Substitutions in a nanobody directed at the protein O13800

The nanobody covers a surface of the target, UniProt O13800, where an exposed strand edge runs between a hydrophobic patch and a helix bearing several acidic side chains. Structures and binding changes alike come from computational prediction, and none is measured.

Target sequence: MNQVTQFSGNSANLMLYWILKSYYSRFDRIMWIDTLGTFNPAALPLPCLEKTMLVRSFDAQGLKDAVDELESNLKSSEDQAYALCIDSFSNPIGLLMAQGNISFAHAFMMTLGRKCRILTRKFRLAVYLSTSLVYIKQLHLSKPALGNSWPFCLDHSYILEDQQHNKCLVHCNQSRKDLLGCSQLFLLLKGSFTHEYLTIDFYNGTPVSVSSKLHVSPSLYHSSTLNSPS

Starting nanobody: DVQLVESGGGLVQPGGSLRLSCAASGRTFSSYAVGWFRQAPGKEREFIGAITSRGNTEFYAVSEYGRFTISRDNSKNTLYLQMNSLRPEDTAVYYCAARYGSRPTFYEDYDYWGQGTLVTVSS

The predicted pose of the binder on its target:
């Protein structure tokens, strides 16, 4: 069963490109929702682009419209494996919140997030999201945007911390416990006693390697891409 | 009923540009999501791009993204396709289509179709 995975930070979209570049052959169809106008087709191989539908969304309703279209496609083609990439999920939700009705924006966000997760349980669908970070001065750390209820919509959450020399440190922020190696790797990255983390090297804005101390479980269907050995 | 008439097709050299138009009449254009499809000789009809009834969301087959841009003008009841950097493989009959409601689809599940306009890319 596929899962909902979030990447948070300034380089989060580069991780989405890396996942598709590495694993597009495992998906029959790909939907990319671009809410920032920054989609870069040069970051992906032509065979990946040929199975990709680009959605340029200018507001939160556009996110919902795209997910509703994906649902229709999933129902009509239940044998096909799909990937959904959203770059960025936090921007249109933040704009909706800025309109002043925070309760409505929160309900909209949670409804959409729950729908994405339900779809990953019913269909052969992997969902990858990018979100921004917010800095919490009292804790001297950054955490993913969208508040404390949003993580209930996620199976995995990773924080990308940009480093010098085109490196990015990837921290597991949240992982659902299961028997898969991906969950053990993510838990160990978040553990206080055993600190294991992925290091992503970038070259010309493209991730070129991912490091891990843990074995990658092959049991995740098509969406276990973050644990690919390097 | 909605009637759709494409225009702007013709002969163009490789590397050239064309702007296709699709004029809608009959019912309120702003109640419809609209899209562009094409059919090359001997091939199945393929999706190019679509836009929501309000124009707030655009859908593209990514292989055409960057060269082709879809837009609509609800005050003129017109859908547009700007095609740049044209190649011989873009030679096809281009169709516009309209679907009642706000949301398009990249499948051929559209309520109304134009007759098509021929685009030929050749030296």
């Amino acid at each position: 069963m596929n899962q909902v995975t979030q990447f948070s930070g300034n380089s989060a979209n580069l991780m989405l490109y890396w996942i598709l570049k590495s694993y597009y052959s495992r998906f029959d169809r790909i939907m990319w929702i671009d809410t920032l106008g920054t989609f870069n087709p040069a970051a992906l191989p032509l065979p990946c682009l040929e199975k990709t539908m680009l959605v340029r969304s200018f507001d939160a309703q556009g996110l919902k419209d795209a997910v509703d279209e994906l649902e229709s496609n999933l129902k009509s083609s239940e044998d096909q494996a799909y990937a959904l990439c959203i770059d960025s999920f936090s921007n249109p939700i933040g704009l909706l919140m800025a309109q002043g009705n925070i309760s409505f924006a929160h309900a909209f966000m949670m409804t959409l997030g729950r729908k994405c997760r339900i779809l990953t349980r019913k269909f052969r669908l992997a969902v990858y999201l990018s979100t921004s970070l917010v800095y919490i001065k009292q804790l001297h750390l950054s955490k993913p945007a969208l508040g404390n209820s949003w993580p209930f919509c996620l199976d995995h959450s990773y924080i990308l911390e940009d480093q010098q020399h085109n490196k990015c440190l990837v921290h597991c922020n949240q992982s659902r416990k299961d028997l898969l190696g991906c969950s053990q790797l993510f838990l160990l990255l978040k553990g206080s006693f055993t600190h294991e983390y992925l290091t992503i090297d970038f070259y010309n804005g493209t991730p070129v390697s991912v490091s891990s101390k843990l074995h990658v479980s092959p049991s995740l269907y098509h969406s276990s891409t973050l644990n690919s050995p390097s | 009923d909605v009637q759709l008439v494409e225009s702007g097709g013709g002969l163009v050299q490789p590397g050239g540009s064309l702007r296709l138009s699709c004029a809608a009449s009959g019912r309120t254009f702003s109640s419809y999501a609209v899209g562009w499809f094409r059919q090359a000789p001997g091939k199945e009809r393929e999706f190019i791009g679509a836009i929501t009834s309000r124009g707030n969301t655009e859908f593209y087959a990514v292989s055409e993204y960057g060269r082709f841009t879809i837009s609509r003008d609800n005050s003129k009841n017109t859908l547009y396709l700007q095609m740049n950097s044209l190649r011989p493989e873009d030679t096809a009959v281009y169709y516009c289509a309209a679907r009642y409601g706000s949301r398009p689809t990249f499948y051929e599940d559209y309520d109304y179709w134009g007759q098509g306009t021929l685009v030929t890319v050749s030296s």

Numbering is sequential along each chain and follows no antibody scheme. At the start, binder Asn56, Glu58 and Tyr60 pair their backbones with target Phe58, Arg56 and Leu54, while CDR3 lies against the helix around target Glu69.

The first candidate, p.Phe106Leu, replaces a CDR3 ring that rests on target Arg29, Met53 and Asn73. Predicted affinity is about the same, and the starting design remains the running best. The leucine keeps only Met53 of these partners and adds a backbone hydrogen bond to target Glu69, suggesting that the ring is dispensable.

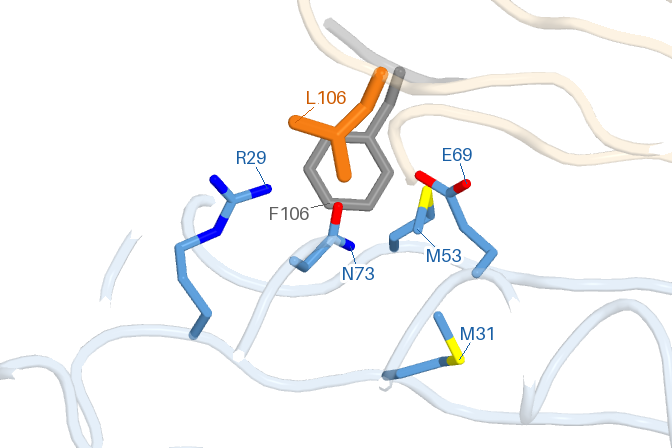
The p.Phe106Leu site, with the old side chain gray, the new one orange, and target Arg29, Met53, Glu69 and Asn73 blue. Here and below, any dashes link polar atoms that lie close in one sampled model; the text counts only contacts that most of the models share.

In p.Pro104Leu/p.Thr105Phe, the original CDR3 proline only grazes target Glu69, and the threonine hydrogen-bonds to it. This candidate is predicted to bind more tightly and becomes the running best. Binder Leu104 meets Glu69 through packing and a backbone hydrogen bond, while Phe105 covers target Met31, Met53, Glu69 and Asn73. Greater burial of nonpolar surface is a likely reason, though neither substitution is tested alone.

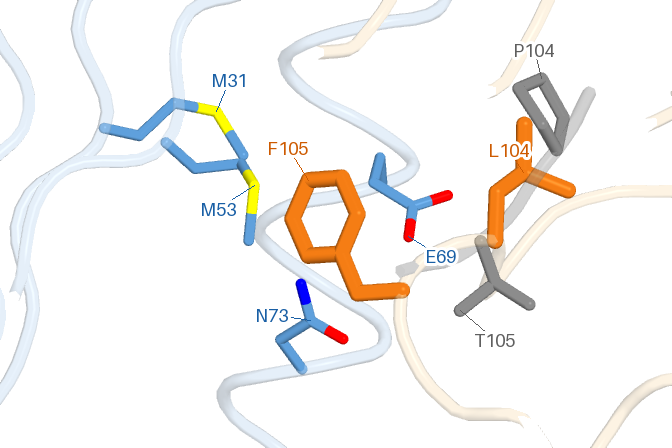
The p.Pro104Leu/p.Thr105Phe sites beside target Met31, Met53, Glu69 and Asn73.

Candidate p.Asn56Tyr/p.Glu58Asp alters CDR2. Besides pairing backbones, binder Asn56 hydrogen-bonds to target Asp59, and binder Glu58 forms a salt bridge with target Arg56 and leans on target Phe58. Predicted affinity is far lower, and the pair is discarded. The aspartate keeps its bonds to Arg56 but loses the packing, while the tyrosine trades both hydrogen bonds for contact with target Gln61. Fraying of the strand pairing may explain the drop.

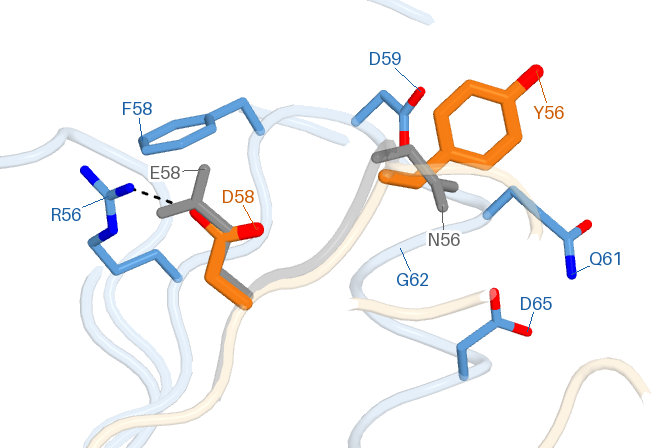
The p.Asn56Tyr/p.Glu58Asp sites with target Arg56, Phe58, Asp59 and Gln61.

The same binder residues, which hold target Arg56, Phe58 and Asp59, change in p.Asn56Ala/p.Glu58Trp. The candidate is predicted to bind more weakly and is set aside. Of their bonds, only the backbone link to Arg56 survives, again suggesting that this polar network matters.

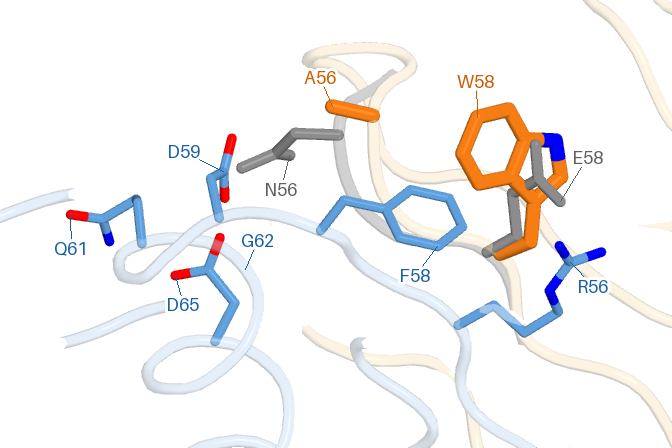
The p.Asn56Ala/p.Glu58Trp sites with target Arg56, Phe58 and Asp59.

Candidate p.Arg27Phe/p.Phe105Met changes a CDR1 residue with no lasting target contact and the ring covering target Met31, Met53, Glu69 and Asn73. Predicted affinity is higher, and both substitutions carry forward. Binder Phe27 stays off the interface, Met105 touches only target Met53, and binder Thr57 gains a hydrogen bond to target Asp65. A flexible side chain may let the loops settle better, but the contacts do not clearly explain the gain.

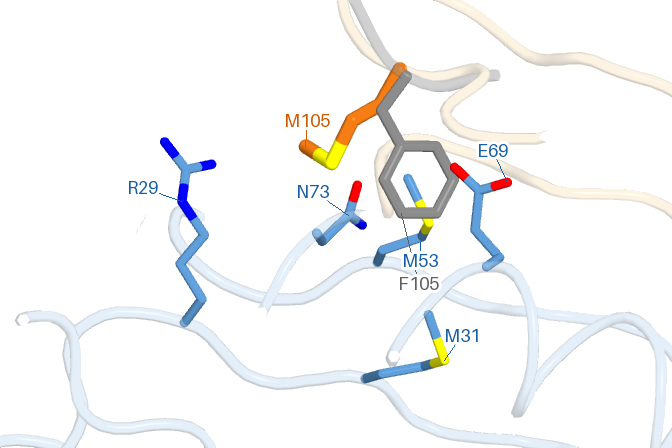
The p.Phe105Met site among target Met31, Met53, Glu69 and Asn73.

In p.Arg54Lys/p.Arg99Lys/p.Ser102Thr, binder Arg54 initially touches target Gln61, Arg99 has no stable partner, and Ser102 skims the target helix. Predicted affinity is essentially unchanged, so the running best stands. Neither lysine holds the target and the threonine only brushes it, consistent with peripheral roles in this setting.

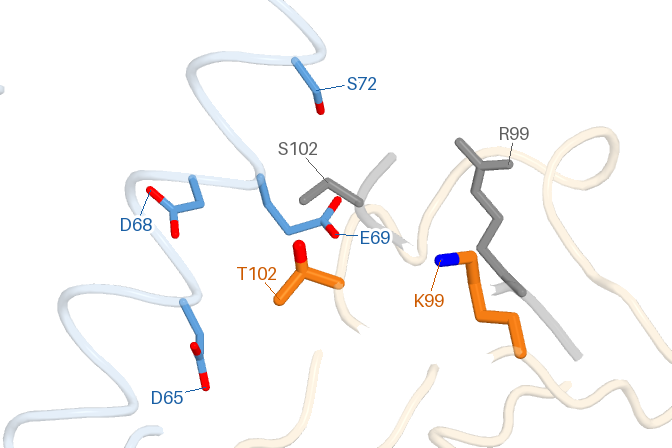
The p.Arg99Lys/p.Ser102Thr sites, shown with target Asp65, Asp68, Glu69 and Ser72.

Candidate p.Tyr65Phe/p.Phe106Tyr changes a framework tyrosine lying on target Phe39, Pro41 and Leu54, and a CDR3 ring lying on target Arg29. It is predicted to bind about as tightly and is not retained. Binder Phe65 contacts target Phe39, Leu54 and Arg56, and the new tyrosine adds a hydrogen bond to Arg29. Neither hydroxyl appears decisive, although their effects could cancel.

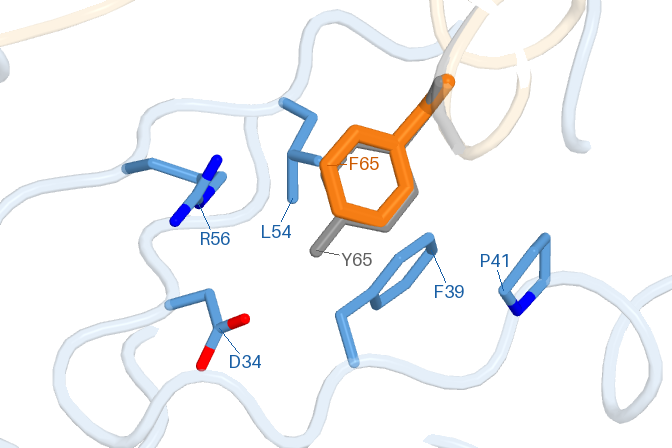
The p.Tyr65Phe site beside target Phe39, Pro41, Leu54 and Arg56.

The substitution p.Phe59Met replaces a CDR2 ring that spans Met53 and Val55 on the target strand and Ala66 and Glu69 on its helix. The candidate is predicted to bind far more weakly, and the phenylalanine stays. Methionine keeps the strand contacts but loses the helix, so a broad, rigid ring is probably needed to bridge them.

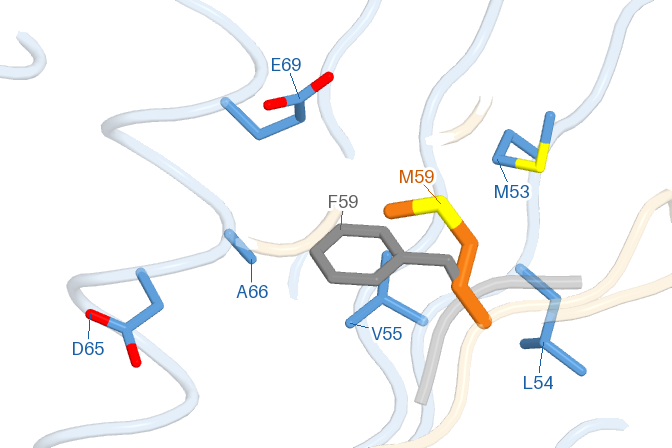
The p.Phe59Met site with target Met53, Val55, Ala66 and Glu69.

Candidate p.Arg99Lys/p.Phe106Tyr revisits the unengaged CDR3 arginine and the ring against target Arg29. Predicted affinity holds level, and the running best is unchanged. The lysine finds no partner, and the tyrosine now only grazes Arg29, suggesting that its earlier hydrogen bond is not dependable.

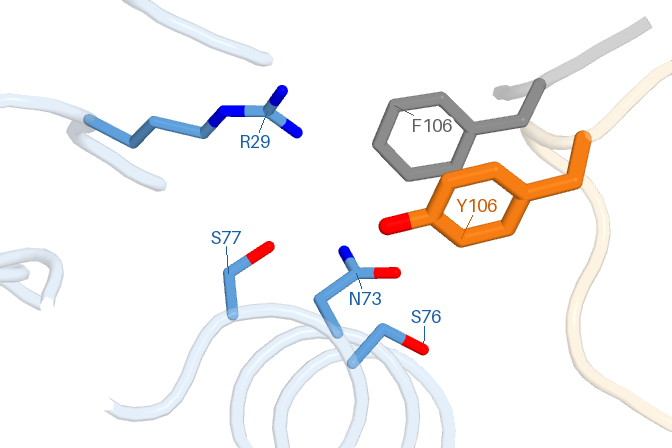
The p.Phe106Tyr site near target Arg29, Asn73, Ser76 and Ser77.

Candidate p.Ser102Thr/p.Arg103Lys/p.Met105Leu/p.Phe106Tyr alters a stretch of CDR3. Beforehand, the serine skims the helix, the arginine engages target Glu69, Ser72 and Ser76, and the methionine and phenylalanine touch target Met53 and Arg29, respectively. Predicted affinity is higher, making this the running best. Binder Thr102 lies against target Asp68, Lys103 makes backbone hydrogen bonds to target Glu69 and Ser72, and Leu105 reaches target Met53 and Glu69, while Tyr106 makes little contact. A closer fit along the helix is plausible, but no single substitution can be credited.

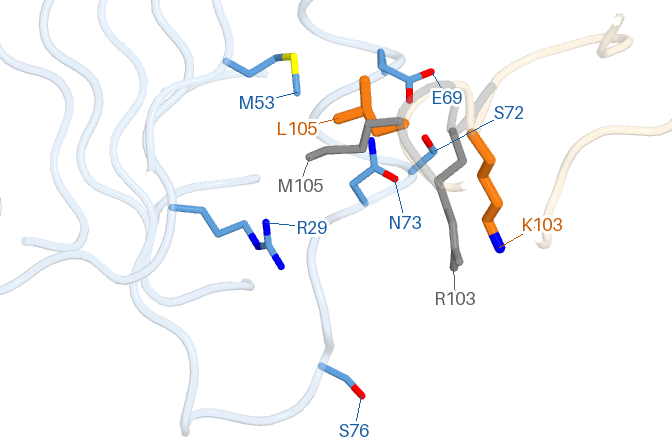
The p.Arg103Lys/p.Met105Leu sites with target Met53, Glu69, Ser72 and Ser76.

In p.Phe59Leu/p.Leu104Tyr/p.Tyr106Glu, the outgoing phenylalanine sits on target Val55, Ala66 and Glu69, the leucine holds Glu69, and the tyrosine brushes target Arg29 and Asn73. Predicted affinity is much lower, and none is kept. Binder Leu59 contacts the strand but misses the helix, while Tyr104 and Glu106 scarcely reach the target. The result echoes methionine at position 59, though the lost grip at 104 and an added negative charge near an acidic helix may contribute.

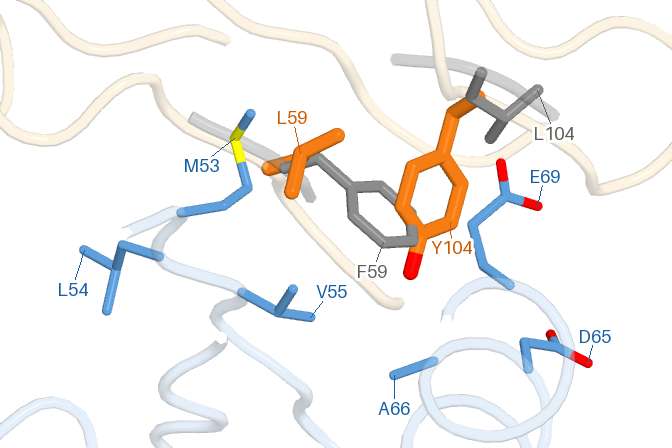
The p.Phe59Leu/p.Leu104Tyr sites with target Met53, Val55, Ala66 and Glu69.

Candidate p.Tyr65Trp/p.Thr102Ser/p.Lys103Arg enlarges the ring on target Phe39, Pro41 and Leu54 and reverts two residues touching target Asp68, Glu69 and Ser72. It is predicted to bind more weakly and is dropped. The tryptophan exchanges Phe39 for target Arg56, the serine releases Asp68, and the arginine keeps similar contacts. Either loss of packing could be responsible.

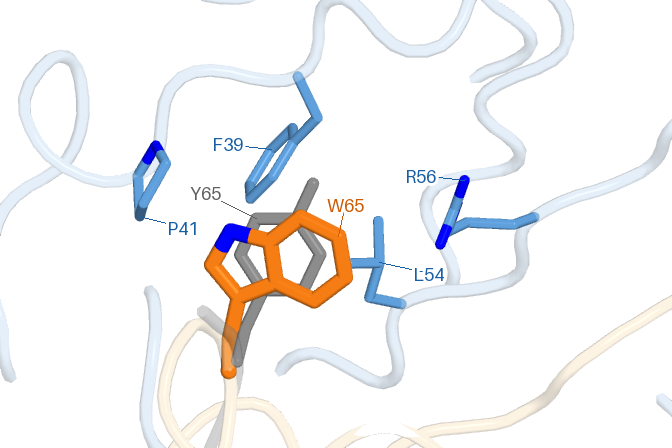
The p.Tyr65Trp site with target Phe39, Pro41, Leu54 and Arg56.

The substitution p.Glu58Ile removes the glutamate that forms a salt bridge with target Arg56 and rests on target Phe58. Predicted affinity is comparable, and the running best stands. Isoleucine preserves the backbone pairing and the packing, so the salt bridge appears dispensable. The earlier paired CDR2 losses therefore more likely reflect losing that packing or binder Asn56.

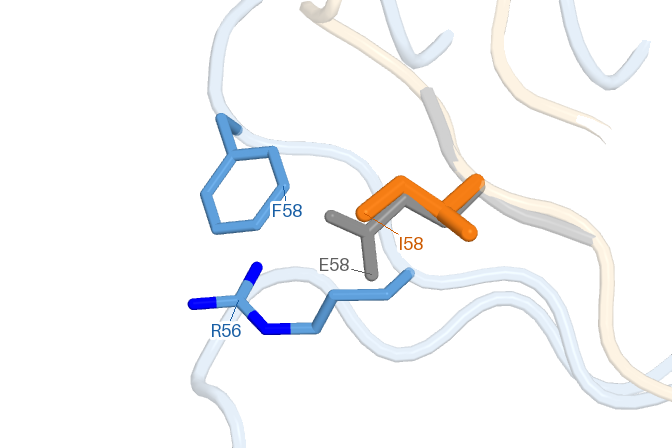
The p.Glu58Ile site beside target Arg56 and Phe58.

Alone, p.Tyr65Trp again replaces the ring on target Phe39, Pro41 and Leu54. The candidate is predicted to bind about equally well and is not adopted. Tryptophan retains only Pro41, with no evident cost. This points to the reversions at binder positions 102 and 103 as the likelier source of the earlier loss.

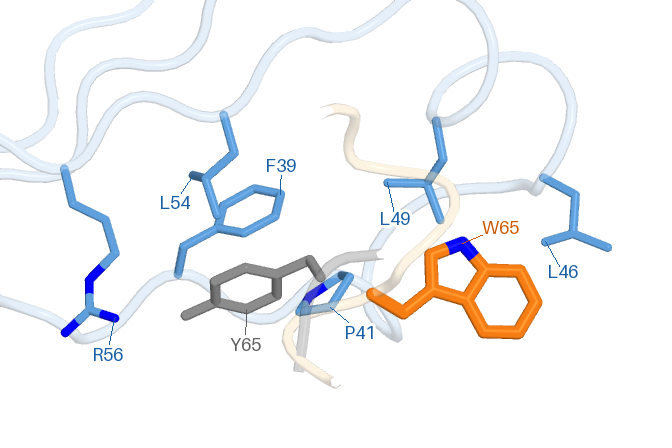
The p.Tyr65Trp site with target Phe39, Pro41, Leu46, Leu49 and Leu54.

The overall best design carries p.Arg27Phe/p.Ser102Thr/p.Arg103Lys/p.Pro104Leu/p.Thr105Leu/p.Phe106Tyr. It is predicted to bind far more tightly than the starting nanobody, with a confidently modelled interface.

Final nanobody: DVQLVESGGGLVQPGGSLRLSCAASGFTFSSYAVGWFRQAPGKEREFIGAITSRGNTEFYAVSEYGRFTISRDNSKNTLYLQMNSLRPEDTAVYYCAARYGTKLLYYEDYDYWGQGTLVTVSS

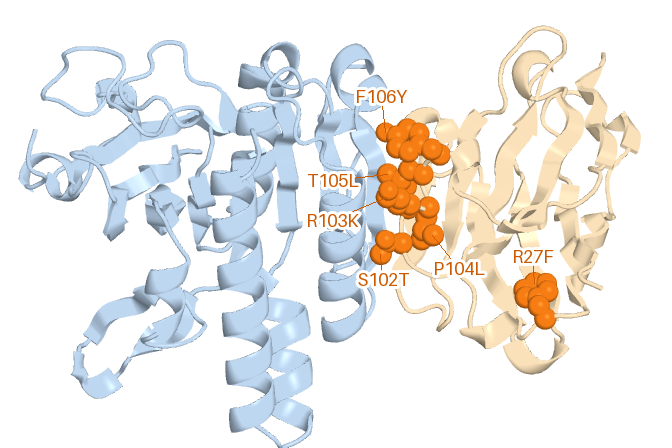
The final complex, with the target pale blue, the binder pale orange, and side chains that differ from the start as orange spheres.

The predictions favor a binder that pairs with the target's strand edge through positions 56, 58 and 60 and bridges strand and helix with Phe59. They favor asparagine at 56 and, at 58, a side chain such as glutamate or isoleucine that reaches target Phe58. Binder Val62 and an aromatic residue at 65 cover the hydrophobic patch, where tyrosine, phenylalanine and tryptophan all appear acceptable. In CDR3, the favored combination places Thr102 and Lys103 along the helix and leucines at 104 and 105 over target Glu69 and Met53, while position 106 is fairly permissive. They disfavor replacing the ring at 59 with methionine or, probably, leucine, and combinations that break the hydrogen bonds of binder Asn56 or loosen CDR3 from the helix.